Lab notebook: substitutions in a minibinder against a bacterial ester cyclase

Target, ester cyclase from Bacteria (the sequence may be one domain of it): MSRDNATIVRQFVDDVITQGNIEAAGKYIWEDVVEQVPLPGQGPGLEGLKDILRAMRTGFPDIVFSIQEQITEHDKVASRFEWTGTHNGEFLGIPATGRPVRVWGIVIDRLEEGRIKDTRIIMDTMSLMGQLGVLPPPPTP
Starting binder, 64 residues: QELPLEKFNFQPNDQFYYFLIQHLYRMALELGIPEEEFEKILEKYPNDGKKVTRDAVKLVQKAQ

Here is the predicted structure of the unmutated complex.
Amino acid sequence: MSRDNATIVRQFVDDVITQGNIEAAGKYIWEDVVEQVPLPGQGPGLEGLKDILRAMRTGFPDIVFSIQEQITEHDKVASRFEWTGTHNGEFLGIPATGRPVRVWGIVIDRLEEGRIKDTRIIMDTMSLMGQLGVLPPPPTP
Amino acid sequence: QELPLEKFNFQPNDQFYYFLIQHLYRMALELGIPEEEFEKILEKYPNDGKKVTRDAVKLVQKAQ
């Protein structure tokens, strides 16, 4: 095994999400991957995940997904992330607003033989909707 | 008053859209948009939360 699991996750995020090489996702993710917390409209498996990534890049063509910290335990990698982008395309039905967004979250990936086999994610979707102007902004701390 | 989405034969397959569209309806009322205009959007797309969201956001944005 020439790479550790945390490195594989970082490479996936950079190569597929930030750089937009979505058709390369199978290099990092099993075809039968299970998303345990699917986003709205996400279908099953690798193709469902790729559809969500395409939707994000359509809505935010300049998306940058940055891992802030990682914790590893056995076959799992927990990544705290922050992504940024400009809302310049339709996303979740919401027409482009031109607004910049900054969204944080946590994802836990379980890897088998160097590829993600199941995953669960949470991101601050309420804050995202508030930044887009379609919900009241969240309370300031 | 909130729009009871069930009475308009609107049943999106994701709770996210139910939540978002309720807020968009509330925003429309606060902006003085006639309730009938929002109701037409719901009737046009009875199962498609994404398309309702698109048209509802456009409706709200034009009134702002």
């Amino acid at each position: 095994m020439s790479r550790d699991n945390a490195t594989i996750v970082r490479q996936f995020v950079d190569d597929v999400i930030t750089q937009g090489n979505i058709e390369a996702a199978g290099k990092y993710i099993w075809e039968d991957v299970v998303e345990q917390v699917p986003l709205p409209g996400q279908g099953p498996g690798l193709e469902g995940l790729k559809d969500i990534l395409r939707a994000m890049r359509t809505g935010f063509p300049d998306i940058v997904f940055s891992i802030q910290e990682q914790i590893t335990e056995h076959d799992k990698v927990a990544s705290r992330f922050e992504w940024t982008g400009t809302h310049n395309g339709e996303f979740l039905g919401i027409p482009a607003t031109g607004r910049p967004v900054r969204v944080w979250g946590i994802v836990i990936d379980r890897l088998e033989e160097g590829r993600i086999k199941d995953t669960r994610i949470i991101m601050d979707t309420m804050s995202l909707m508030g930044q887009l102007g379609v919900l009241p902004p969240p309370p300031t701390p | 008053q909130e729009l009871p989405l069930e009475k308009f034969n609107f049943q999106p397959n994701d709770q996210f859209y139910y939540f978002l569209i309720q807020h968009l309806y509330r925003m429309a009322l606060e902006l003085g948009i006639p309730e009938e205009e929002f109701e037409k959007i719901l009737e046009k797309y009875p199962n498609d939360g994404k398309k309702v969201t698109r048209d509802a956001v456009k409706l709200v944005q034009k009134a702002q």

Every structure and every change in binding described here comes from computation; none was measured.

Candidate 1 carries H23S and N47G. Log entry, variant H23S + N47G, outcome: binder likely far tighter than the starting design. His23, on the binder's first helix, packs against target Leu135. Ser23 instead hydrogen-bonds through its side chain to the backbone of target Val134. Binder Tyr17 gains a hydrogen bond to the backbone of target Leu92, binder Leu20 trades target Leu135 for Ile94, and binder Leu24 now reaches target Val134. Binder Asp14 lets go of target Pro40. Residue 47 sits in a loop and has no steady target contact in either form. A small polar side chain probably suits position 23, though the pair is not separated. Both substitutions are carried forward as the incumbent.

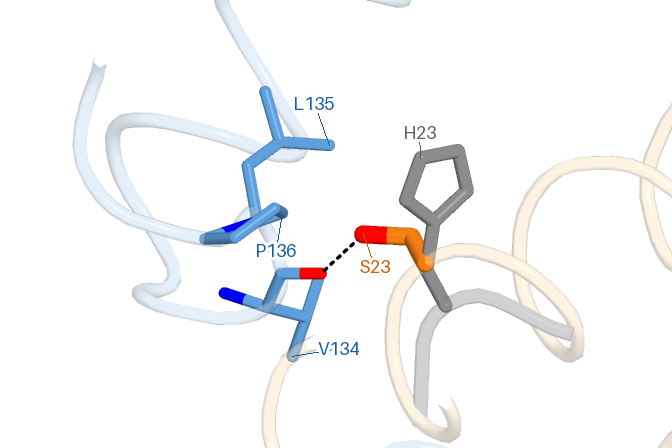
H23S on the binder, old side chain gray and new one orange, with target residues Val134, Leu135 and Pro136 in blue. Each close-up shows one of several predicted models, with close polar atoms joined by dashes; only those that persist from model to model count as bonds in the text.

Candidate 2 adds L29I and Q61R. The pair likely makes the incumbent a tighter binder. Gln61, on the binder's third helix, has only a marginal contact with target Thr97. Arg61 packs on target Pro95, and its side chain hydrogen-bonds to the backbone of target Pro95 and Ala96. The longer, charged side chain plausibly finds polar partners that glutamine misses. Residue 29, on the first helix, has no steady target contact before or after, so its share is unknown. This pair becomes the incumbent.

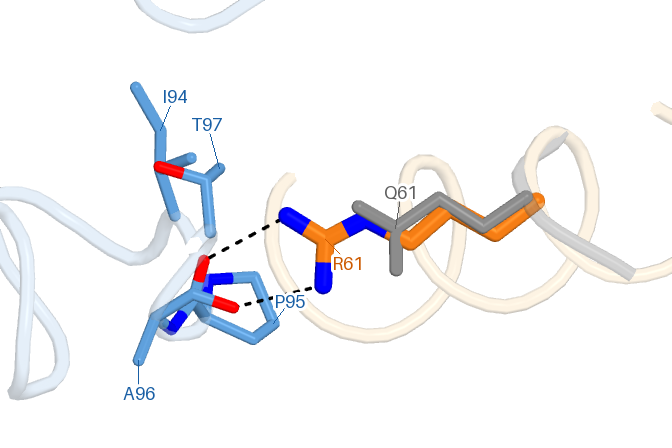
Q61R on the binder, with target residues Ile94, Pro95, Ala96 and Thr97.

Candidate 3 tries T53S and R54V, neighbours on the third helix. Of the two, the incumbent and this variant, the better binder of the target is predicted to be the incumbent, by a wide margin. In the incumbent, binder Thr53 packs on target Gly93 and Ile94, while Arg54 makes a backbone-to-backbone hydrogen bond with target Gly93. For the variant, the model settles on no reliable placement, so there are no new contacts to read and the cause stays open. Valine does remove the arginine's positive charge, which may matter. The incumbent stands.

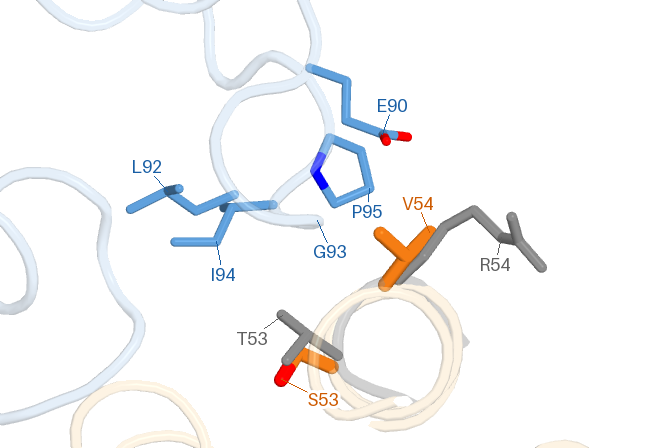
R54V and T53S laid onto the earlier design's pose, with target residues Glu90, Leu92, Gly93, Ile94 and Pro95.

Candidate 4 carries R54K and V57I. With this pair, the binder is expected to bind far less tightly than the incumbent. Lys54 keeps the backbone hydrogen bond with target Gly93 and even adds a salt bridge with target Glu90. Ile57 packs on target Ile94 as well as Pro95, where Val57 touches only Pro95. Elsewhere, binder Ser23 gains packing on target Leu135 and Lys50 on target Leu92. Yet binder Lys58 loses target Pro95, and Arg61 loses both its packing there and its hydrogen bond to that residue's backbone. The bulkier isoleucine may disturb this end of the helix. The incumbent stays.

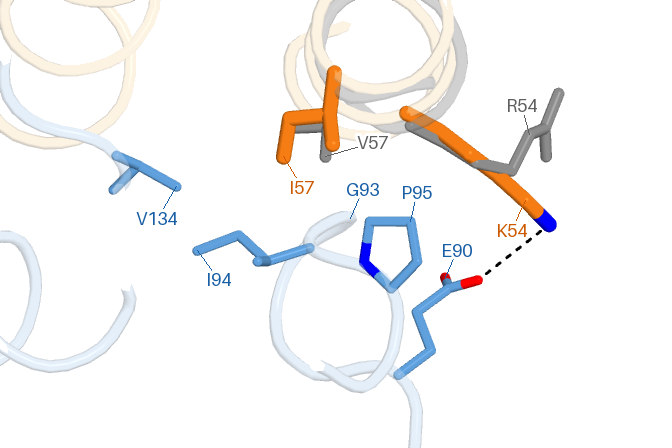
R54K and V57I on the binder, with target residues Glu90, Gly93, Ile94, Pro95 and Val134.

Candidate 5 enlarges two first-helix side chains, F19W and L24Y. Log entry, variant F19W + L24Y, outcome: binder likely far looser than the incumbent. Phe19 packs on target Met126, Met129 and Leu135; Trp19 keeps Met126, picks up target Pro136 and drops the other two. Tyr24 still packs on target Val134, as Leu24 does. Around them, however, binder Leu20 and Met27 lose their packing on target Val134, and Ser23 loses its hydrogen bond there. Binder Arg54 gains packing on target Gly93. The added bulk probably crowds the helix, though which residue does the harm is not isolated. Neither substitution is kept.

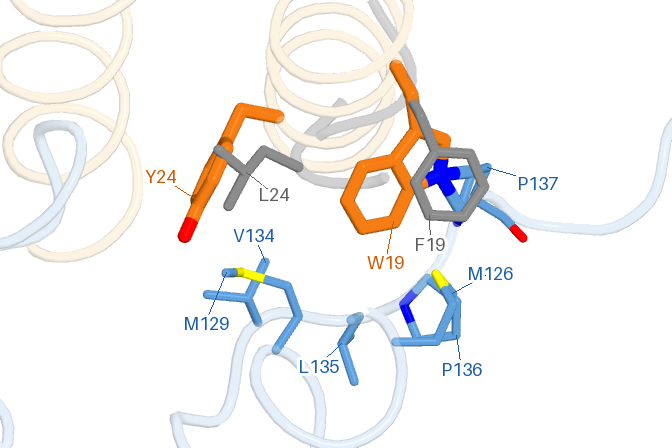
F19W and L24Y on the binder, with target residues Met126, Met129, Val134, Leu135, Pro136 and Pro137.

Candidate 6 carries V57T and K58L. The pair likely makes the incumbent a tighter binder. Both positions lie on the third helix, and both old side chains pack on target Pro95. Thr57 and Leu58 pack on that same proline, so the contacts alone do not explain the gain. Swapping a charged lysine for nonpolar leucine may suit the proline surface better, but threonine came along and its share cannot be told apart. Both substitutions enter the incumbent.

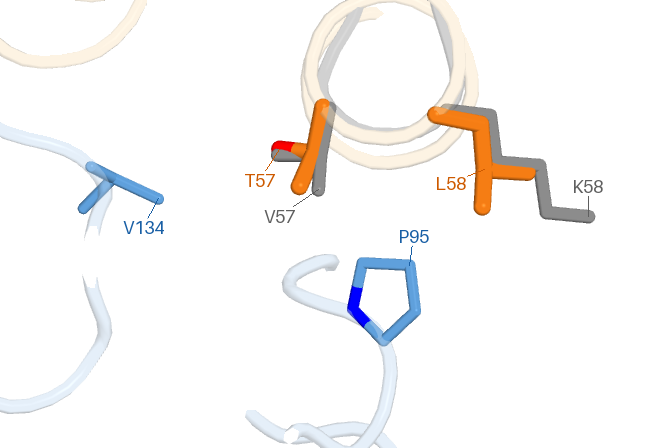
V57T and K58L on the binder, with target residues Pro95 and Val134.

Candidate 7 tests F16Y and R54M. Of the two, the incumbent and this variant, the better binder is predicted to be the incumbent, by far. Phe16, on the first helix, packs on target Pro40, Leu92, Thr125 and Met129; Tyr16 holds only Pro40 and Thr125. Met54 keeps the backbone hydrogen bond with target Gly93 and packs on Gly93 and Glu90, while binder Lys50 gains a salt bridge with target Glu90. Against that, binder Tyr17 and Ser23 lose their hydrogen bonds to the backbone of target Leu92 and Val134, and Leu24 loses target Val134. Tyrosine's polar hydroxyl may fit poorly beside greasy leucine and methionine. The incumbent is unchanged.

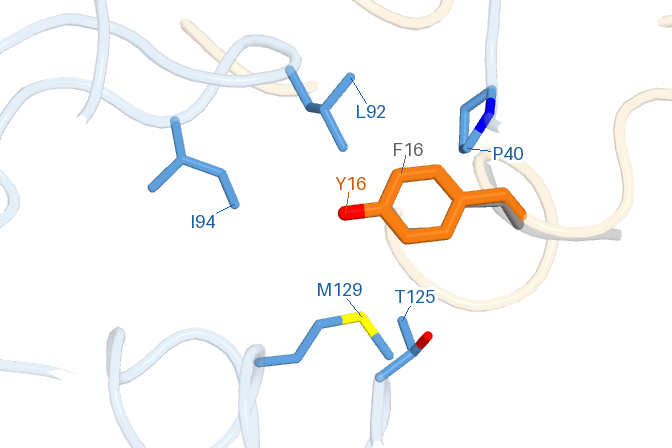
F16Y on the binder, with target residues Pro40, Leu92, Ile94, Thr125 and Met129.

Candidate 8 carries Q15E, on the first helix, and K40A, on the second. With this pair, the binder is expected to bind about as tightly as the incumbent. Neither residue has a steady target contact before or after. Both substitutions alter charge, but away from the interface that probably counts for little. The incumbent is kept.

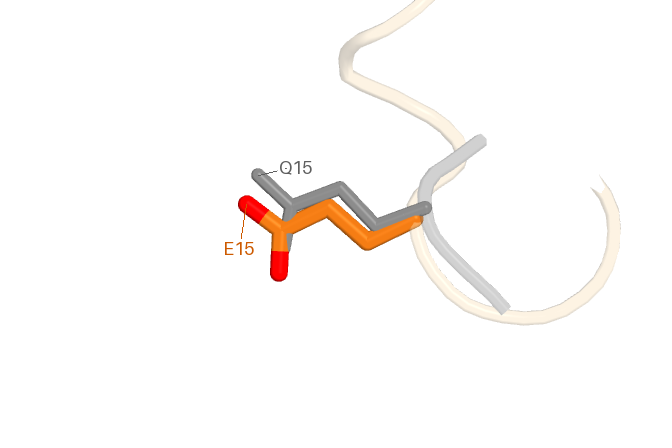
Q15E on the binder, with no target residue close enough to be drawn.

Candidate 9 carries L3I, in a loop near the start of the chain, and R26K, on the first helix. Log entry, variant L3I + R26K, outcome: binder likely on par with the incumbent. Residue 3 touches nothing on the target in either form. Arg26 has no steady contact, whereas Lys26 packs on target Pro136. That extra touch brings no visible benefit, perhaps because the positive charge is the same and the contact is peripheral. The incumbent is retained.

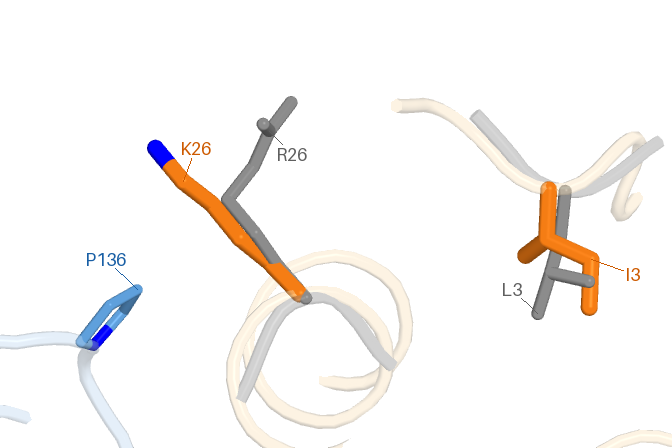
R26K and L3I on the binder, with target residue Pro136.

Candidate 10 substitutes two loop residues, E2N and I33V. The pair likely makes the binder neither tighter nor looser than the incumbent. Glu2 and Ile33 are both without steady target contacts, and so are Asn2 and Val33. One change removes a negative charge and the other trims a nonpolar side chain slightly; with no target surface nearby, neither has much to act on. The incumbent carries on.

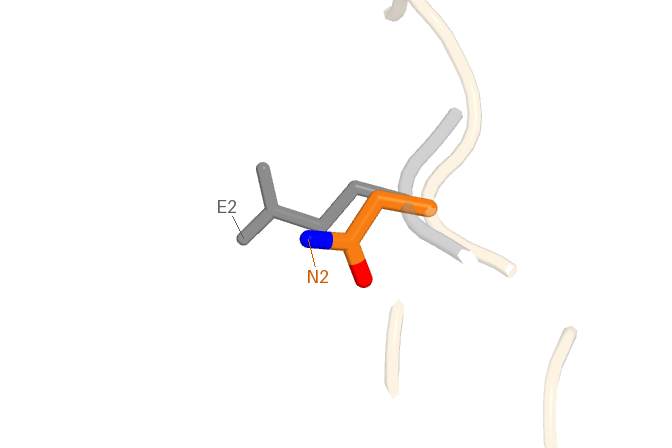
E2N on the binder, with no target residue close enough to be drawn.

Candidate 11 carries L20K, on the first helix, and L58V, on the third. Of the two, the incumbent and this variant, the better binder is predicted to be the incumbent, by a large margin. Leu20 packs on target Ile94 and Val134, and Leu58 on target Pro95. The variant yields no dependable predicted placement, so the new side chains have no contacts to report. A charged lysine facing target isoleucine and valine is the likelier problem, although the shorter valine is not ruled out. The incumbent stays in place.

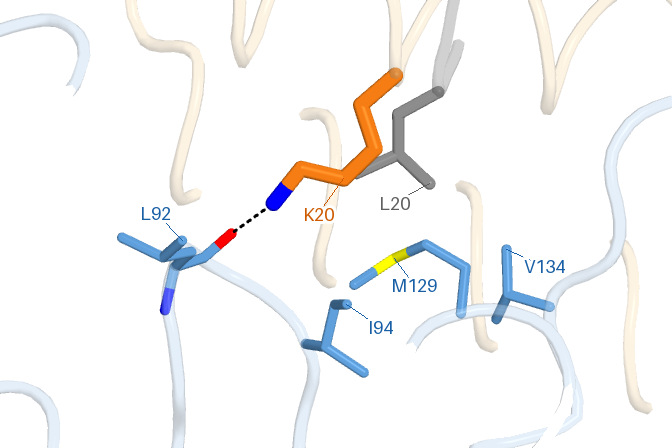
L20K on the binder, with target residues Leu92, Ile94, Met129 and Val134.

Candidate 12 carries S23M and R54Q. With this pair, the binder is expected to bind less tightly than the incumbent. Met23 packs on target Leu135 and Pro136 but gives up the serine's hydrogen bond to the backbone of target Val134. Gln54 keeps the backbone hydrogen bond with target Gly93 and loses arginine's charge. Methionine cannot replace the serine's polar contact, which may outweigh the packing gained, but the glutamine could share the blame. The incumbent remains.

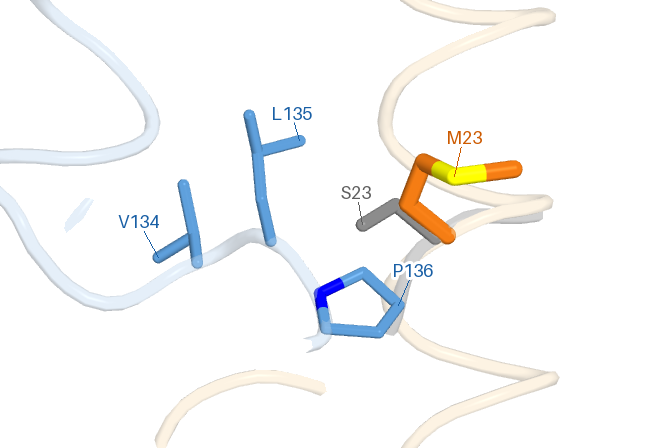
S23M on the binder, with target residues Val134, Leu135 and Pro136.

Candidate 13 carries S23N and L58K. Log entry, variant S23N + L58K, outcome: binder likely looser than the incumbent. Asn23 keeps the side-chain hydrogen bond to the backbone of target Val134 and adds packing on target Leu135. Lys58 still packs on target Pro95, just as Leu58 does. The one listed loss is binder Phe19's packing on target Met126, too little to explain the result firmly. Asparagine's greater size or lysine's charge beside the proline may be at fault. Neither is adopted.

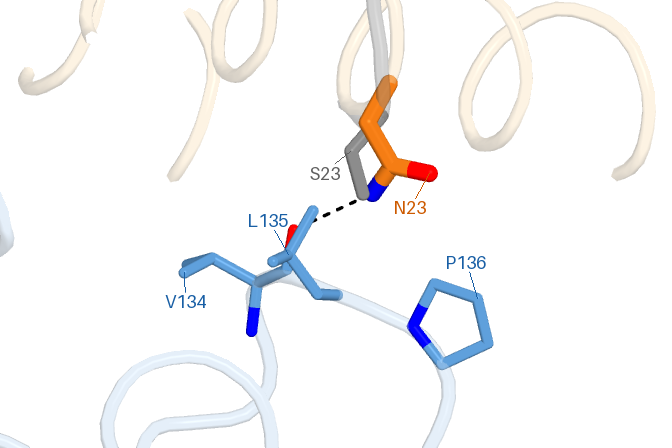
S23N on the binder, with target residues Val134, Leu135 and Pro136.

Candidate 14 carries L20E and M27Q, both on the first helix. The pair likely makes the incumbent a far looser binder. Leu20 packs on target Ile94 and Val134; Met27 packs on target Val134, Leu135 and Pro136. With glutamate and glutamine there, the prediction offers no trustworthy arrangement of the complex. Two nonpolar side chains become polar, one of them charged, against a largely nonpolar surface, which is a plausible cause. Their separate effects are unknown. The incumbent holds.

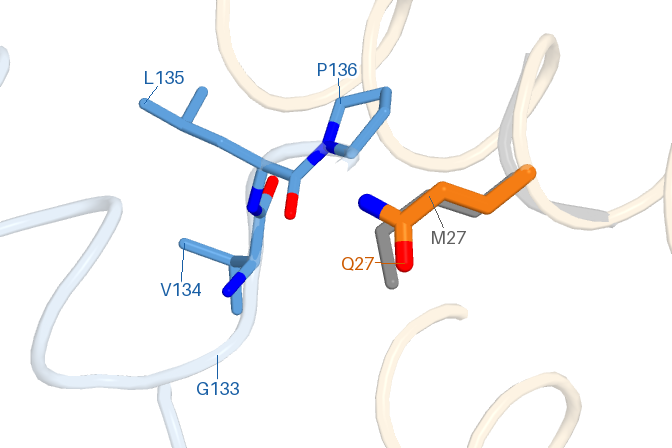
M27Q laid onto the earlier design's pose, with target residues Gly133, Val134, Leu135 and Pro136.

Candidate 15 carries L20A and L58I. Of the two, the incumbent and this variant, the better binder is predicted to be the incumbent. Ala20 has only faint contact with target Met129 and Val134, in place of leucine's packing on Ile94 and Val134. Ile58 still packs on target Pro95. Binder Tyr17 loses its hydrogen bond to the backbone of target Leu92, and Thr53 loses target Gly93 and Ile94, while Arg54 gains packing on Gly93. Alanine is probably too small to fill leucine's place. The incumbent is not replaced.

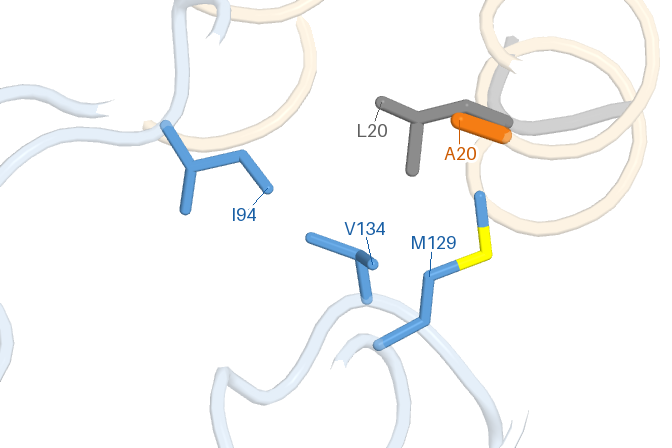
L20A on the binder, with target residues Ile94, Met129 and Val134.

Candidate 16 carries Q1S, at the chain's first residue, and R26K, seen earlier with a different partner. With this pair, the binder is expected to bind about as tightly as the incumbent. None of the old or new side chains has a steady target contact; this time Lys26 does not pack on target Pro136. Position 26 appears tolerant of either positively charged residue. The incumbent goes forward unaltered.

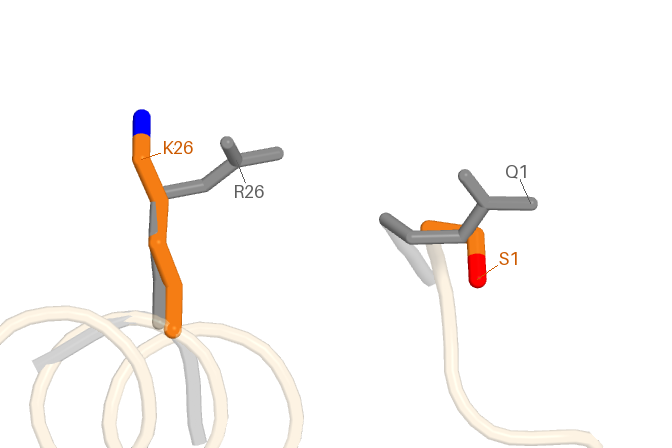
R26K and Q1S on the binder, with no target residue close enough to be drawn.

Candidate 17 carries Y17N and K50Q. Log entry, variant Y17N + K50Q, outcome: binder likely looser than the incumbent. Tyr17 packs on target Pro40 and Leu92 and hydrogen-bonds through its side chain to the backbone of Leu92. Asn17 retains only a slight touch on Pro40. Gln50, on the third helix, keeps lysine's packing on target Gly93 and adds Leu92. The loss of the aromatic ring at position 17 is the more likely cause, though lysine's charge is lost too. The incumbent is kept.

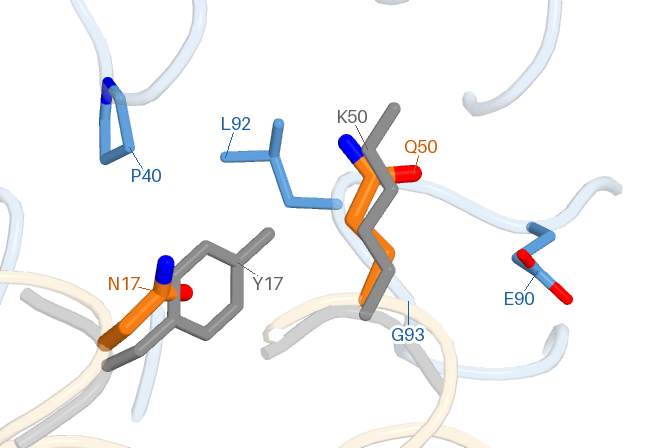
K50Q and Y17N on the binder, with target residues Pro40, Glu90, Leu92 and Gly93.

Candidate 18 carries F16R and K50M. The pair likely makes the incumbent a far looser binder. Phe16 packs on target Pro40, Leu92, Thr125 and Met129, and Lys50 on target Gly93. No believable placement emerges for the variant, so its contacts cannot be compared. Putting a charged arginine where an aromatic ring meets mostly nonpolar residues probably hurts; the effect of methionine is not isolated. The incumbent stays.

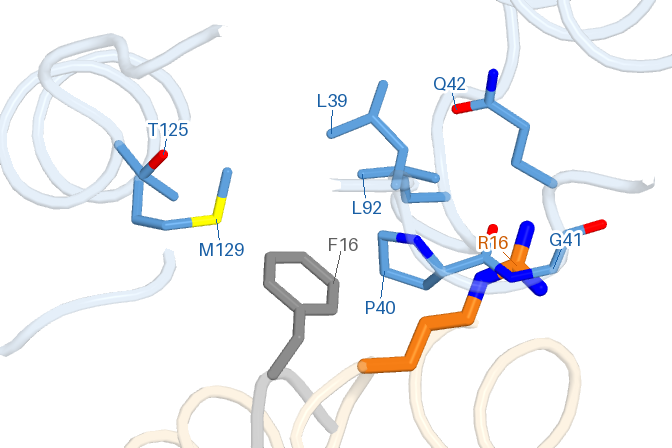
F16R laid onto the earlier design's pose, with target residues Leu39, Pro40, Gly41, Gln42, Leu92, Thr125 and Met129.

Candidate 19 carries E30H, on the first helix, and R61Y, on the third. Of the two, the incumbent and this variant, the better binder is predicted to be the incumbent, by far. Glu30 only grazes target Pro136. Arg61 packs on target Pro95 and hydrogen-bonds through its side chain to the backbone of Pro95 and Ala96. The variant has no reliably predicted pose. Tyrosine lacks arginine's charge and much of its hydrogen-bonding capacity, a possible reason, with histidine's part unresolved. The incumbent is unchanged.

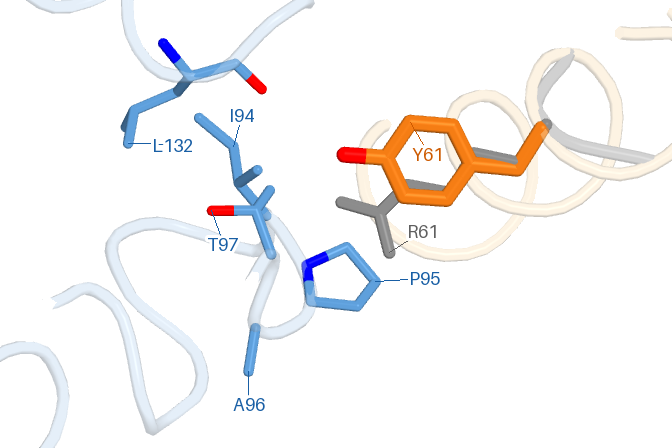
R61Y laid onto the earlier design's pose, with target residues Ile94, Pro95, Ala96, Thr97 and Leu132.

The overall best is therefore the incumbent from candidate 6, carrying H23S, N47G, L29I, Q61R, V57T and K58L. It is predicted to bind far more tightly than the starting design.

Final binder: QELPLEKFNFQPNDQFYYFLIQSLYRMAIELGIPEEEFEKILEKYPGDGKKVTRDATLLVRKAQ

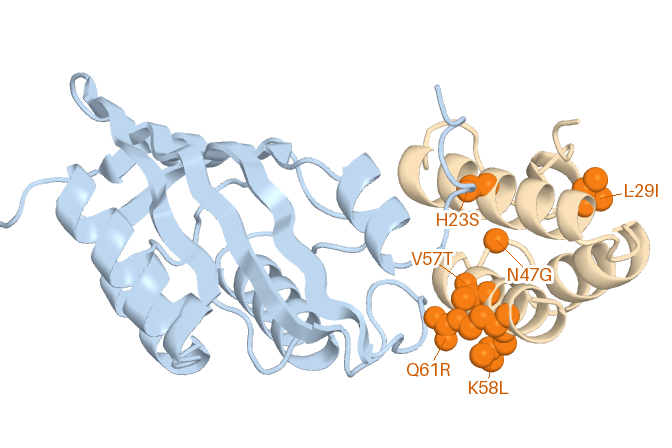
The whole final complex, target pale blue and binder pale orange, with the side chains that differ from the start shown as orange spheres.

What this target wants, as far as the predictions favor it, is a mostly nonpolar first helix with a few well-placed polar contacts. Position 16 favors phenylalanine over tyrosine or arginine, and position 17 favors tyrosine over asparagine. Position 20 wants leucine: alanine, lysine and glutamate all appear in weaker candidates. Phe19, Leu24 and Met27 are best left nonpolar and no larger. At position 23, small serine is favored over histidine, methionine and asparagine.

On the third helix, Arg54 is worth keeping, since valine, lysine, methionine and glutamine all come with losses, even where the backbone hydrogen bond survives. Beside target Pro95, threonine at 57 and leucine at 58 are favored together, and arginine at 61 adds polar contacts to the target backbone. Thr53 and Lys50 also touch target Gly93, but their own importance is unproven. Nearly all these substitutions came in pairs, so each preference is provisional. The things to avoid are charge facing the nonpolar patch, extra bulk on the first helix, and effort spent on positions that never reach the target.